Designing a minibinder for a DUF1828 domain-containing protein

The target is the DUF1828 domain-containing protein from Agrilactobacillus fermenti: MKTVTNRRNSLGRLQHEYQKVDPQMFAFDVDTAICTLRSHQTIYLSLSGRRASLTDAGYTLSSFEYSMFDETQKQLLTEVLNQTGVEMDPDYEFHKDTQLDEIDQELENMAIVIRMVKQIQYHNDH

The starting binder is: MNIEGLSEEEKGALRIYLLKEGRIIRKQMRPDHERISELVSMIERGLLSDEGVDEAYEEIEALMVELMPLRRAHAEIKVILDKL

Modelled complex:
């Protein structure tokens, strides 16, 4: 937990912990725990002018894992993507364009999707 | 790789480079992943004879072997990103 910086190098006060990793990029260590399983994942924020974009960098779900989801599991993922507005690209990177004043909410939306995916993965592995 | 000797500026540049490389690797894997998904779908839908299912699994295995170097490179990038 060492990502908070002063205002000169920061997005301002956010509820999620972050580290500035480049002039226009921030890394968030997001709690994605499911049940009793500890889990954290890095979500990256990229800034371009007034626009912002969040991504999991493609490290939540592989194409192979998705192909092994049954129909119910694929529908659950589709429903959570629709509910949160998080997008999944053809290479299974989760991402979302956002506004600077919505970063905390959109990080929580990303976490919701990631937790759903991790829950399905855990079920399939056990 | 000795990342502890890198300046913060160098670490930032490396991180951006590695994120781009990850995307390139995923694009390179996409055709094989799409074929695997197609084969799995045909098996699940019962569209194949018993021999067809055996052949589909053989093709899936071959595709996974072909993907192995790319999957390893993609995972190694994550190991490095986690250290930065």

All structures and outcomes here are computed rather than measured, so real binding may differ.

1. Q: Leu19, in the binder's first helix, rests against target Met25 and Tyr44. What does L19M do? A: The modelled interface improves, and the substitution enters the working design. Methionine keeps those partners and also reaches target Thr55 and Ala57, probably because its longer, flexible chain covers more of this patch.

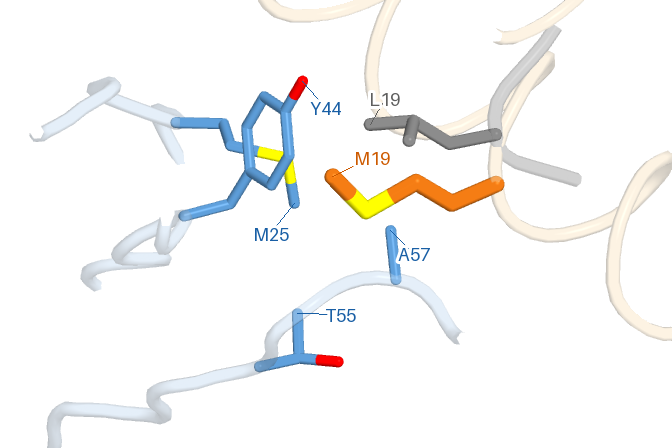
L19M near target Met25, Tyr44, Thr55 and Ala57, with the old side chain gray, the new one orange and target residues blue. Only one of the repeated predictions is pictured each time, with dashes for its possible hydrogen bonds; the description keeps to bonds found in a majority of the models.

2. Q: Binder Arg15 lies against target Met25 and Tyr44 and hydrogen-bonds to the Met25 backbone. How does R15I fare? A: It is predicted to strengthen binding and is kept. Isoleucine gives up the hydrogen bond but retains the packing, while binder Leu81 meets target Tyr59. This greasy surface seems to prefer a hydrophobic neighbour to a charged one.

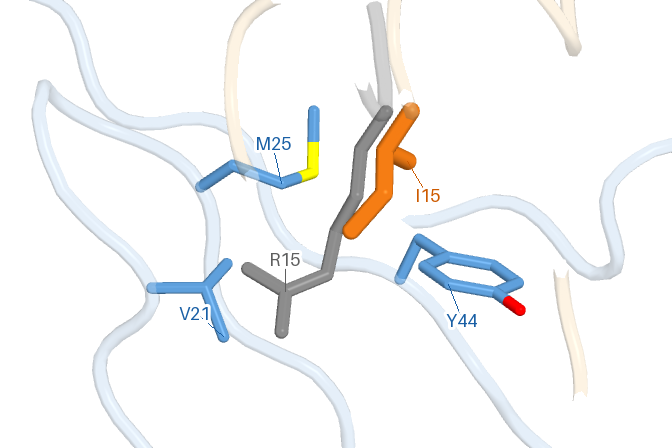
R15I beside target Val21, Met25 and Tyr44.

3. Q: Binder His33 touches and hydrogen-bonds to target Ser63. What follows from H33N? A: The substitution is predicted to stabilize the complex and is carried forward. Asparagine stays against Ser63 without the hydrogen bond, so the contacts do not explain the gain.

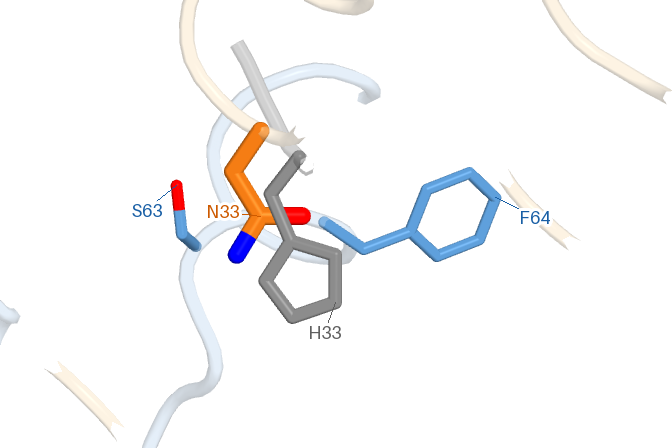
H33N with target Ser63 and Phe64.

4. Q: Glu44, in the binder's first helix, has no lasting contact with the target. Does E44D matter? A: The modelled interface deteriorates, so glutamate stays. Aspartate makes no lasting contact either, although binder Gly12 gains a backbone hydrogen bond with target Val21. The cause may lie within the binder, since aspartate suits helices less well.

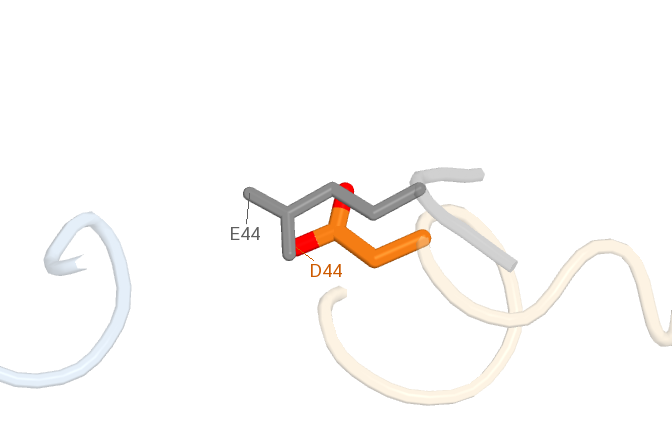
E44D, with no target residue near enough to draw.

5. Q: Binder Glu8 and Gly46 have no regular target partners, while His74, in the second helix, lies against target Tyr59 and hydrogen-bonds to it. What happens with E8P, G46K and H74Q together? A: Predicted binding weakens sharply, and the set is dropped. The binder shifts, Gln74 loses Tyr59, Pro8 only grazes target Val21, and Lys46 finds no partner. Losing the histidine is a plausible cause, but its share cannot be separated here.

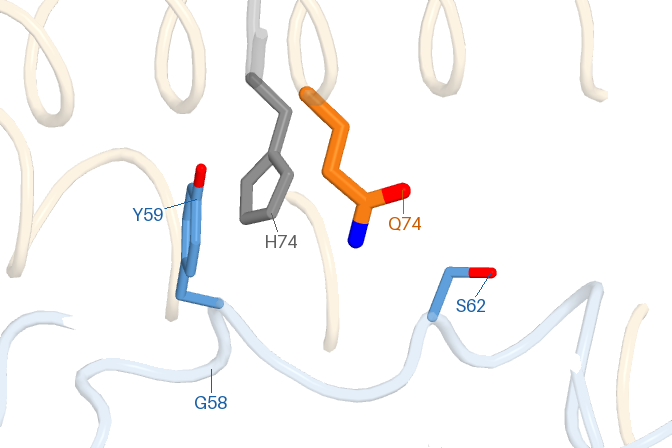
H74Q near target Gly58, Tyr59 and Ser62.

6. Q: Binder Arg26 forms a salt bridge with target Glu93, touches Asp91 and hydrogen-bonds to the Ala57 backbone. What is the effect of R26D? A: It is predicted to destabilize the complex severely and is discarded. The binder can no longer be placed with confidence. A short, negative side chain would probably be repelled by this acidic patch and could not donate arginine's hydrogen bond.

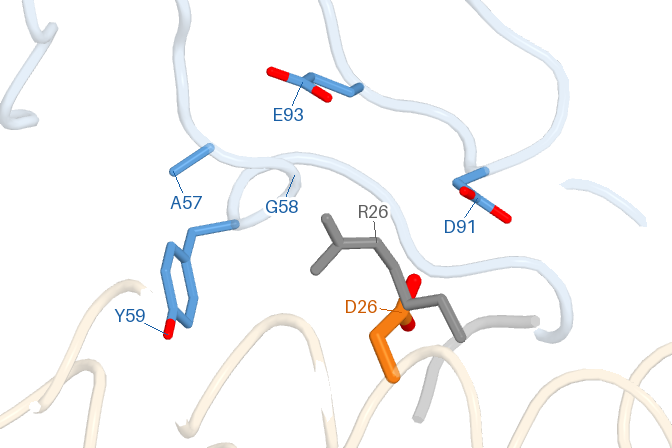
R26D with target Ala57, Gly58, Tyr59, Asp91 and Glu93.

7. Q: Binder Arg30 forms a salt bridge with target Asp91, Val40 brushes target Ser67 and Met68, and Leu81 meets target Tyr59. How do R30F, V40S and L81Y fare together? A: The modelled interface deteriorates greatly, and none is kept. Phe30 leans on target Pro90, Ser40 just reaches Ser67, and Tyr81 spreads across target Tyr44, Ala57 and Tyr59. However, the binder moves, and both the salt bridge and binder His74's hydrogen bonds disappear. The added aromatic packing apparently cannot compensate.

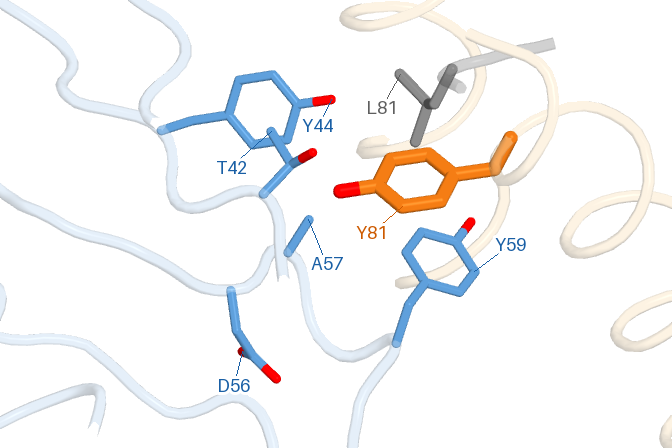
L81Y among target Thr42, Tyr44, Asp56, Ala57 and Tyr59.

8. Q: Binder His74 sits against target Tyr59, with side-chain and backbone hydrogen bonds. What does H74E do alone? A: A large weakening of binding is predicted, so histidine remains. Glutamate loses Tyr59, the binder shifts, and its Arg26 loses the salt bridge to target Glu93. Glutamine also lost Tyr59 in step 5, suggesting that the histidine ring matters in this arrangement.

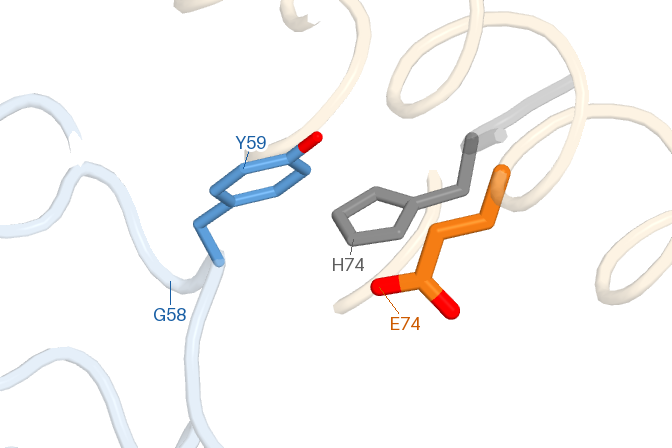
H74E beside target Gly58 and Tyr59.

9. Q: Leu84 ends the binder chain and makes no lasting target contact. What comes of L84N? A: The complex is predicted to be far less stable, and leucine stays. Asparagine only skims target Val21 and Ala27, while binder His74 loses its hydrogen bonds to target Tyr59 and binder Ile36 leaves target Phe64. The effect looks indirect, perhaps through the packing of the binder's own helices.

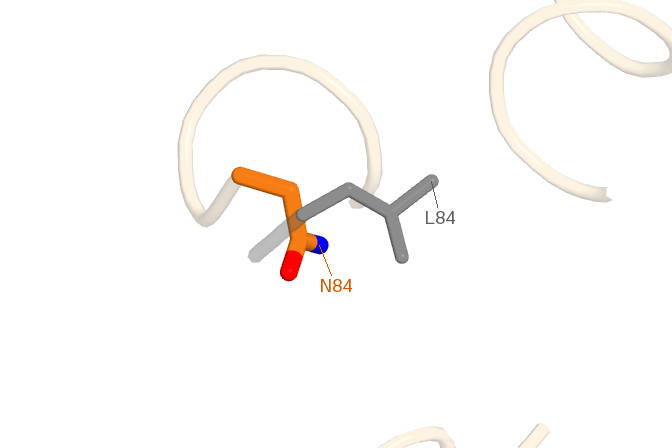
L84N, with no target residue within drawing range.

10. Q: Binder Glu9 has no regular partner, Lys27 grazes target Asp91, and Lys78 rests on target Tyr59. What do E9I, K27R and K78R do together? A: They are predicted to weaken binding greatly and are set aside. Each new residue has much the same contacts as the old, yet the binder shifts and its His74 loses the hydrogen bonds to Tyr59. No single substitution can be blamed.

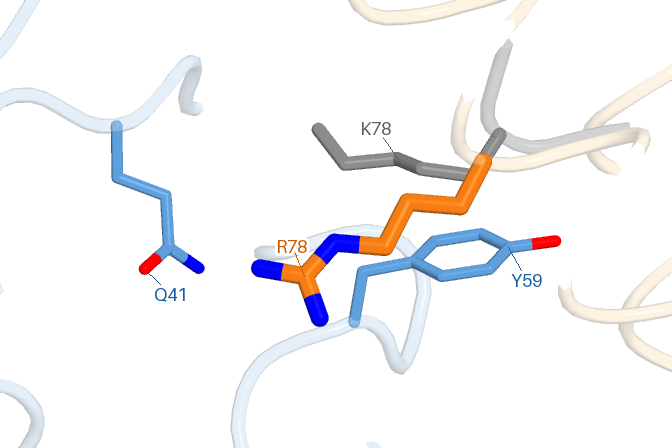
K78R near target Gln41 and Tyr59.

11. Q: Ile77, in the binder's second helix, lightly touches target Tyr59. How does I77L fare? A: The modelled interface deteriorates sharply, so isoleucine is retained. Leucine presses more fully on Tyr59, but the binder moves, breaking His74's hydrogen bonds to that tyrosine and parting binder Ile36 from target Phe64. The different branching may disturb how the helix sits.

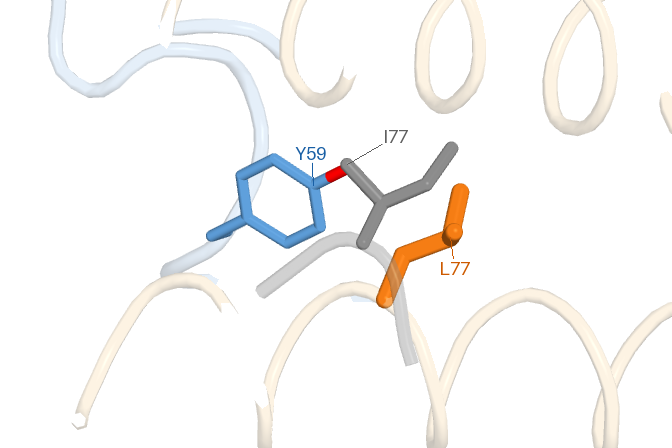
I77L beside target Tyr59.

12. Q: Binder Asn33 lies against target Ser63. What does N33R bring? A: Predicted binding is about the same, and asparagine stays. Arginine adds packing with target Phe64 and Tyr92, hydrogen bonds with Ser67 and Pro90, and a salt bridge with Asp91. The accompanying shift separates binder Leu81 from target Tyr59 and brings binder Glu44 near the like-charged target Glu71, which may cancel the gains.

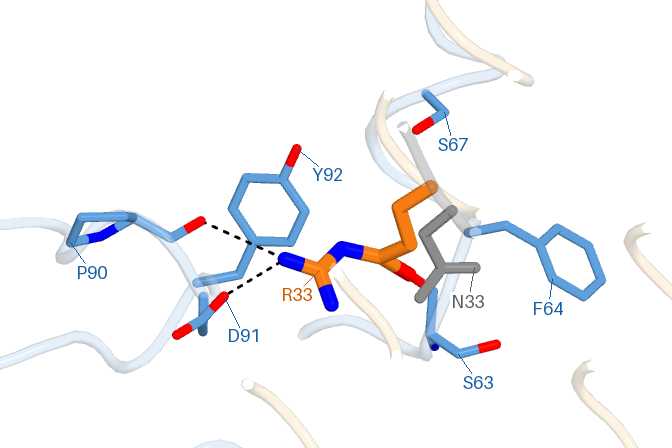
N33R among target Ser63, Phe64, Ser67, Pro90, Asp91 and Tyr92.

13. Q: Binder Met19 now contacts target Tyr44, Thr55 and Ala57, Arg45 has no regular partner, and Lys78 rests on target Tyr59. What happens with M19L, R45K and K78H? A: Together they are predicted to stabilize the complex, and all enter the working design, undoing step 1. Leu19 returns to target Met25 and Tyr44, and Lys45 makes no lasting contact. His78 lies against Ala57 and Tyr59 and hydrogen-bonds to the Ala57 backbone. The binder shifts, its Asn33 meeting target Tyr92 and its His74 losing the backbone bond to Tyr59. His78 may supply a replacement anchor, though it is not tested alone.

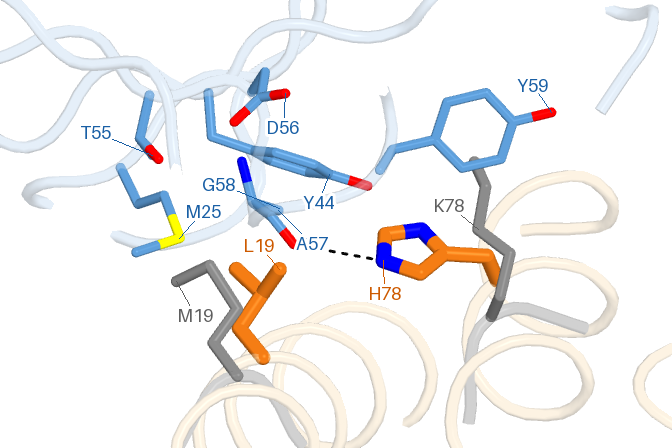
M19L and K78H with target Met25, Tyr44, Thr55, Asp56, Ala57, Gly58 and Tyr59.

14. Q: Binder Leu19 contacts target Met25 and Tyr44, Lys27 grazes target Asp91, and Ile36 sits on target Ser67 and Met68. What follows from L19V, K27R and I36F? A: Binding is predicted to weaken, and the set is dropped. Val19 trades Met25 for target Ala57, Phe36 trades Met68 for target Phe64, and Arg27 still only grazes Asp91. Binder Arg30 and Asn33 lose target Pro90 and Tyr92, respectively. A poorer fit at either hydrophobic position could be responsible.

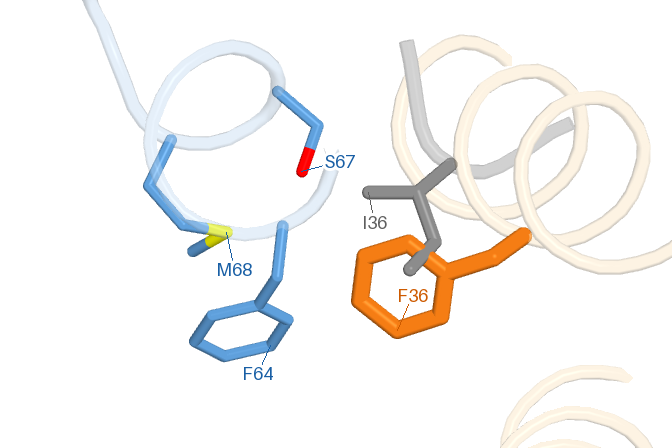
I36F near target Phe64, Ser67 and Met68.

15. Q: Binder Ser37 touches target Ser67 and hydrogen-bonds to Lys74. What is the effect of S37E? A: The modelled interface holds about level, so serine is kept. Glutamate forms a salt bridge with target Lys74 and a hydrogen bond with Tyr92, while binder Ile15 loses target Tyr44. That loss, or the cost of drawing charges out of water, may offset the new bonds.

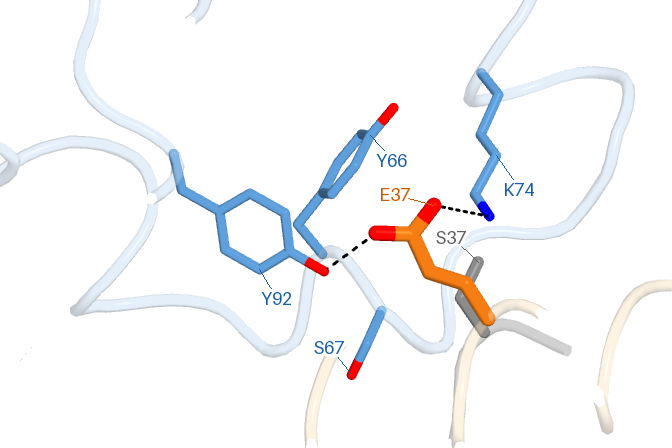
S37E with target Tyr66, Ser67, Lys74 and Tyr92.

16. Q: Lys11, early in the binder's first helix, has no lasting target contact. What does K11H do? A: Predicted stability is essentially unchanged, and lysine remains. Histidine only brushes target Gln19, so the position is probably too peripheral to contribute much.

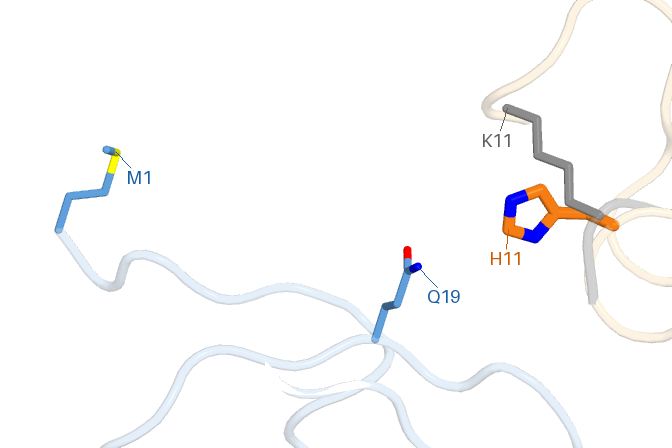
K11H near target Met1 and Gln19.

17. Q: Leu67, in the binder's second helix, leans on target Phe64. How does L67E fare? A: It is predicted to destabilize the complex and is not kept. Glutamate loses Phe64, and binder Ile36 comes away from target Ser67 and Met68. A carboxylate is likely a poor substitute for leucine against an aromatic ring.

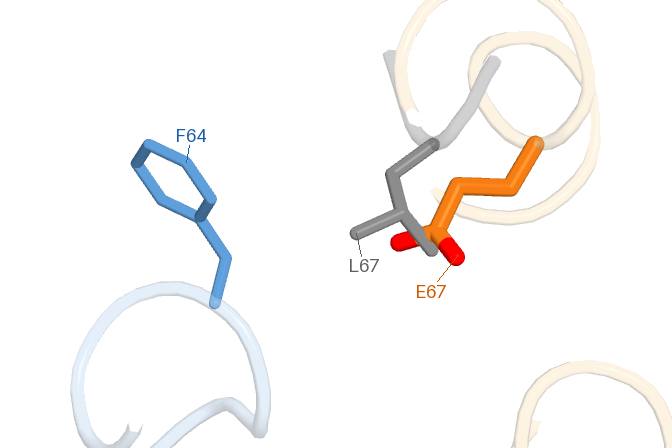
L67E beside target Phe64.

18. Q: Binder Lys27 grazes target Asp91, Ile36 sits on target Ser67 and Met68, and Arg71 lies against target Phe64. What comes of K27H, I36M and R71F? A: The modelled interface deteriorates greatly, leaving the working design as it was. The binder shifts, His27 stays marginal, and neither Met36 nor Phe71 holds a target contact. Losing the grip around Phe64 and Met68 probably matters, though the substitutions cannot be judged separately.

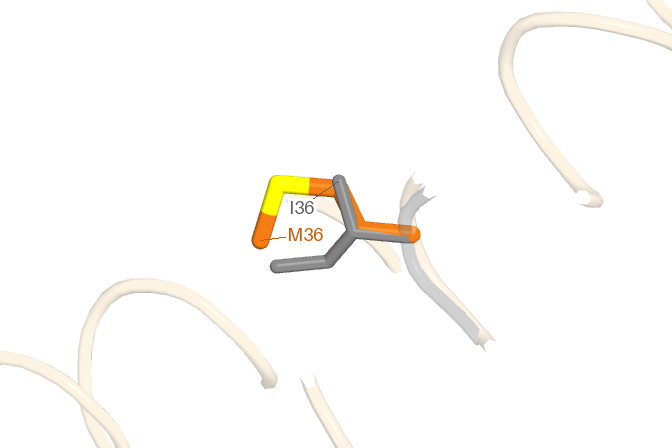
I36M, with the old binder laid onto the new pose and no target residue near enough to draw.

The best design is the one from step 13, which differs from the start by R15I, H33N, R45K and K78H. It has a confidently modelled interface and is predicted to bind far more strongly than the starting binder.

Its sequence is: MNIEGLSEEEKGALIIYLLKEGRIIRKQMRPDNERISELVSMIEKGLLSDEGVDEAYEEIEALMVELMPLRRAHAEIHVILDKL

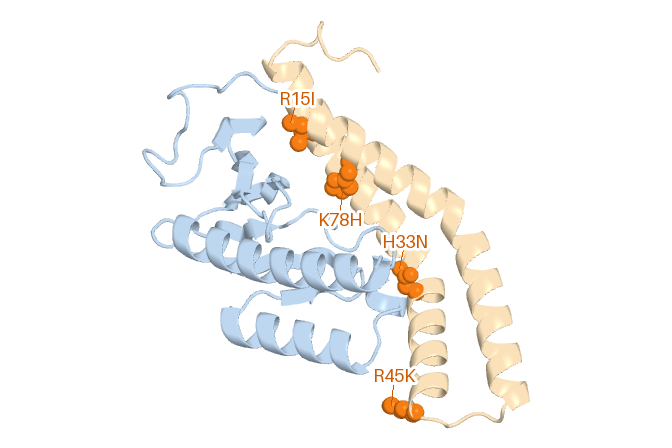
The final complex, with the target pale blue, the binder pale orange and side chains that differ from the start as orange spheres.

What does this target want from a binder? The predictions favor hydrophobic side chains at binder positions 15 and 19, covering target Val21, Met25 and Tyr44. They favor arginine at binder position 26, and probably 30, facing target Glu93 and Asp91. Around target Phe64, Ser67 and Met68, they favor keeping binder Ile36 and Leu67, with Met64 and Arg71 also lining Phe64. Binder His78 appears to suit target Ala57 and Tyr59, while asparagine or arginine serves at binder position 33.

The predictions argue against acidic residues at binder positions 26, 67 and 74, and against casual changes to binder Glu44, Ile77 or Leu84, which matter even when they have little target contact. Extra salt bridges from binder positions 33 and 37 bring no clear predicted gain, so new contacts are best judged by what happens to the whole interface.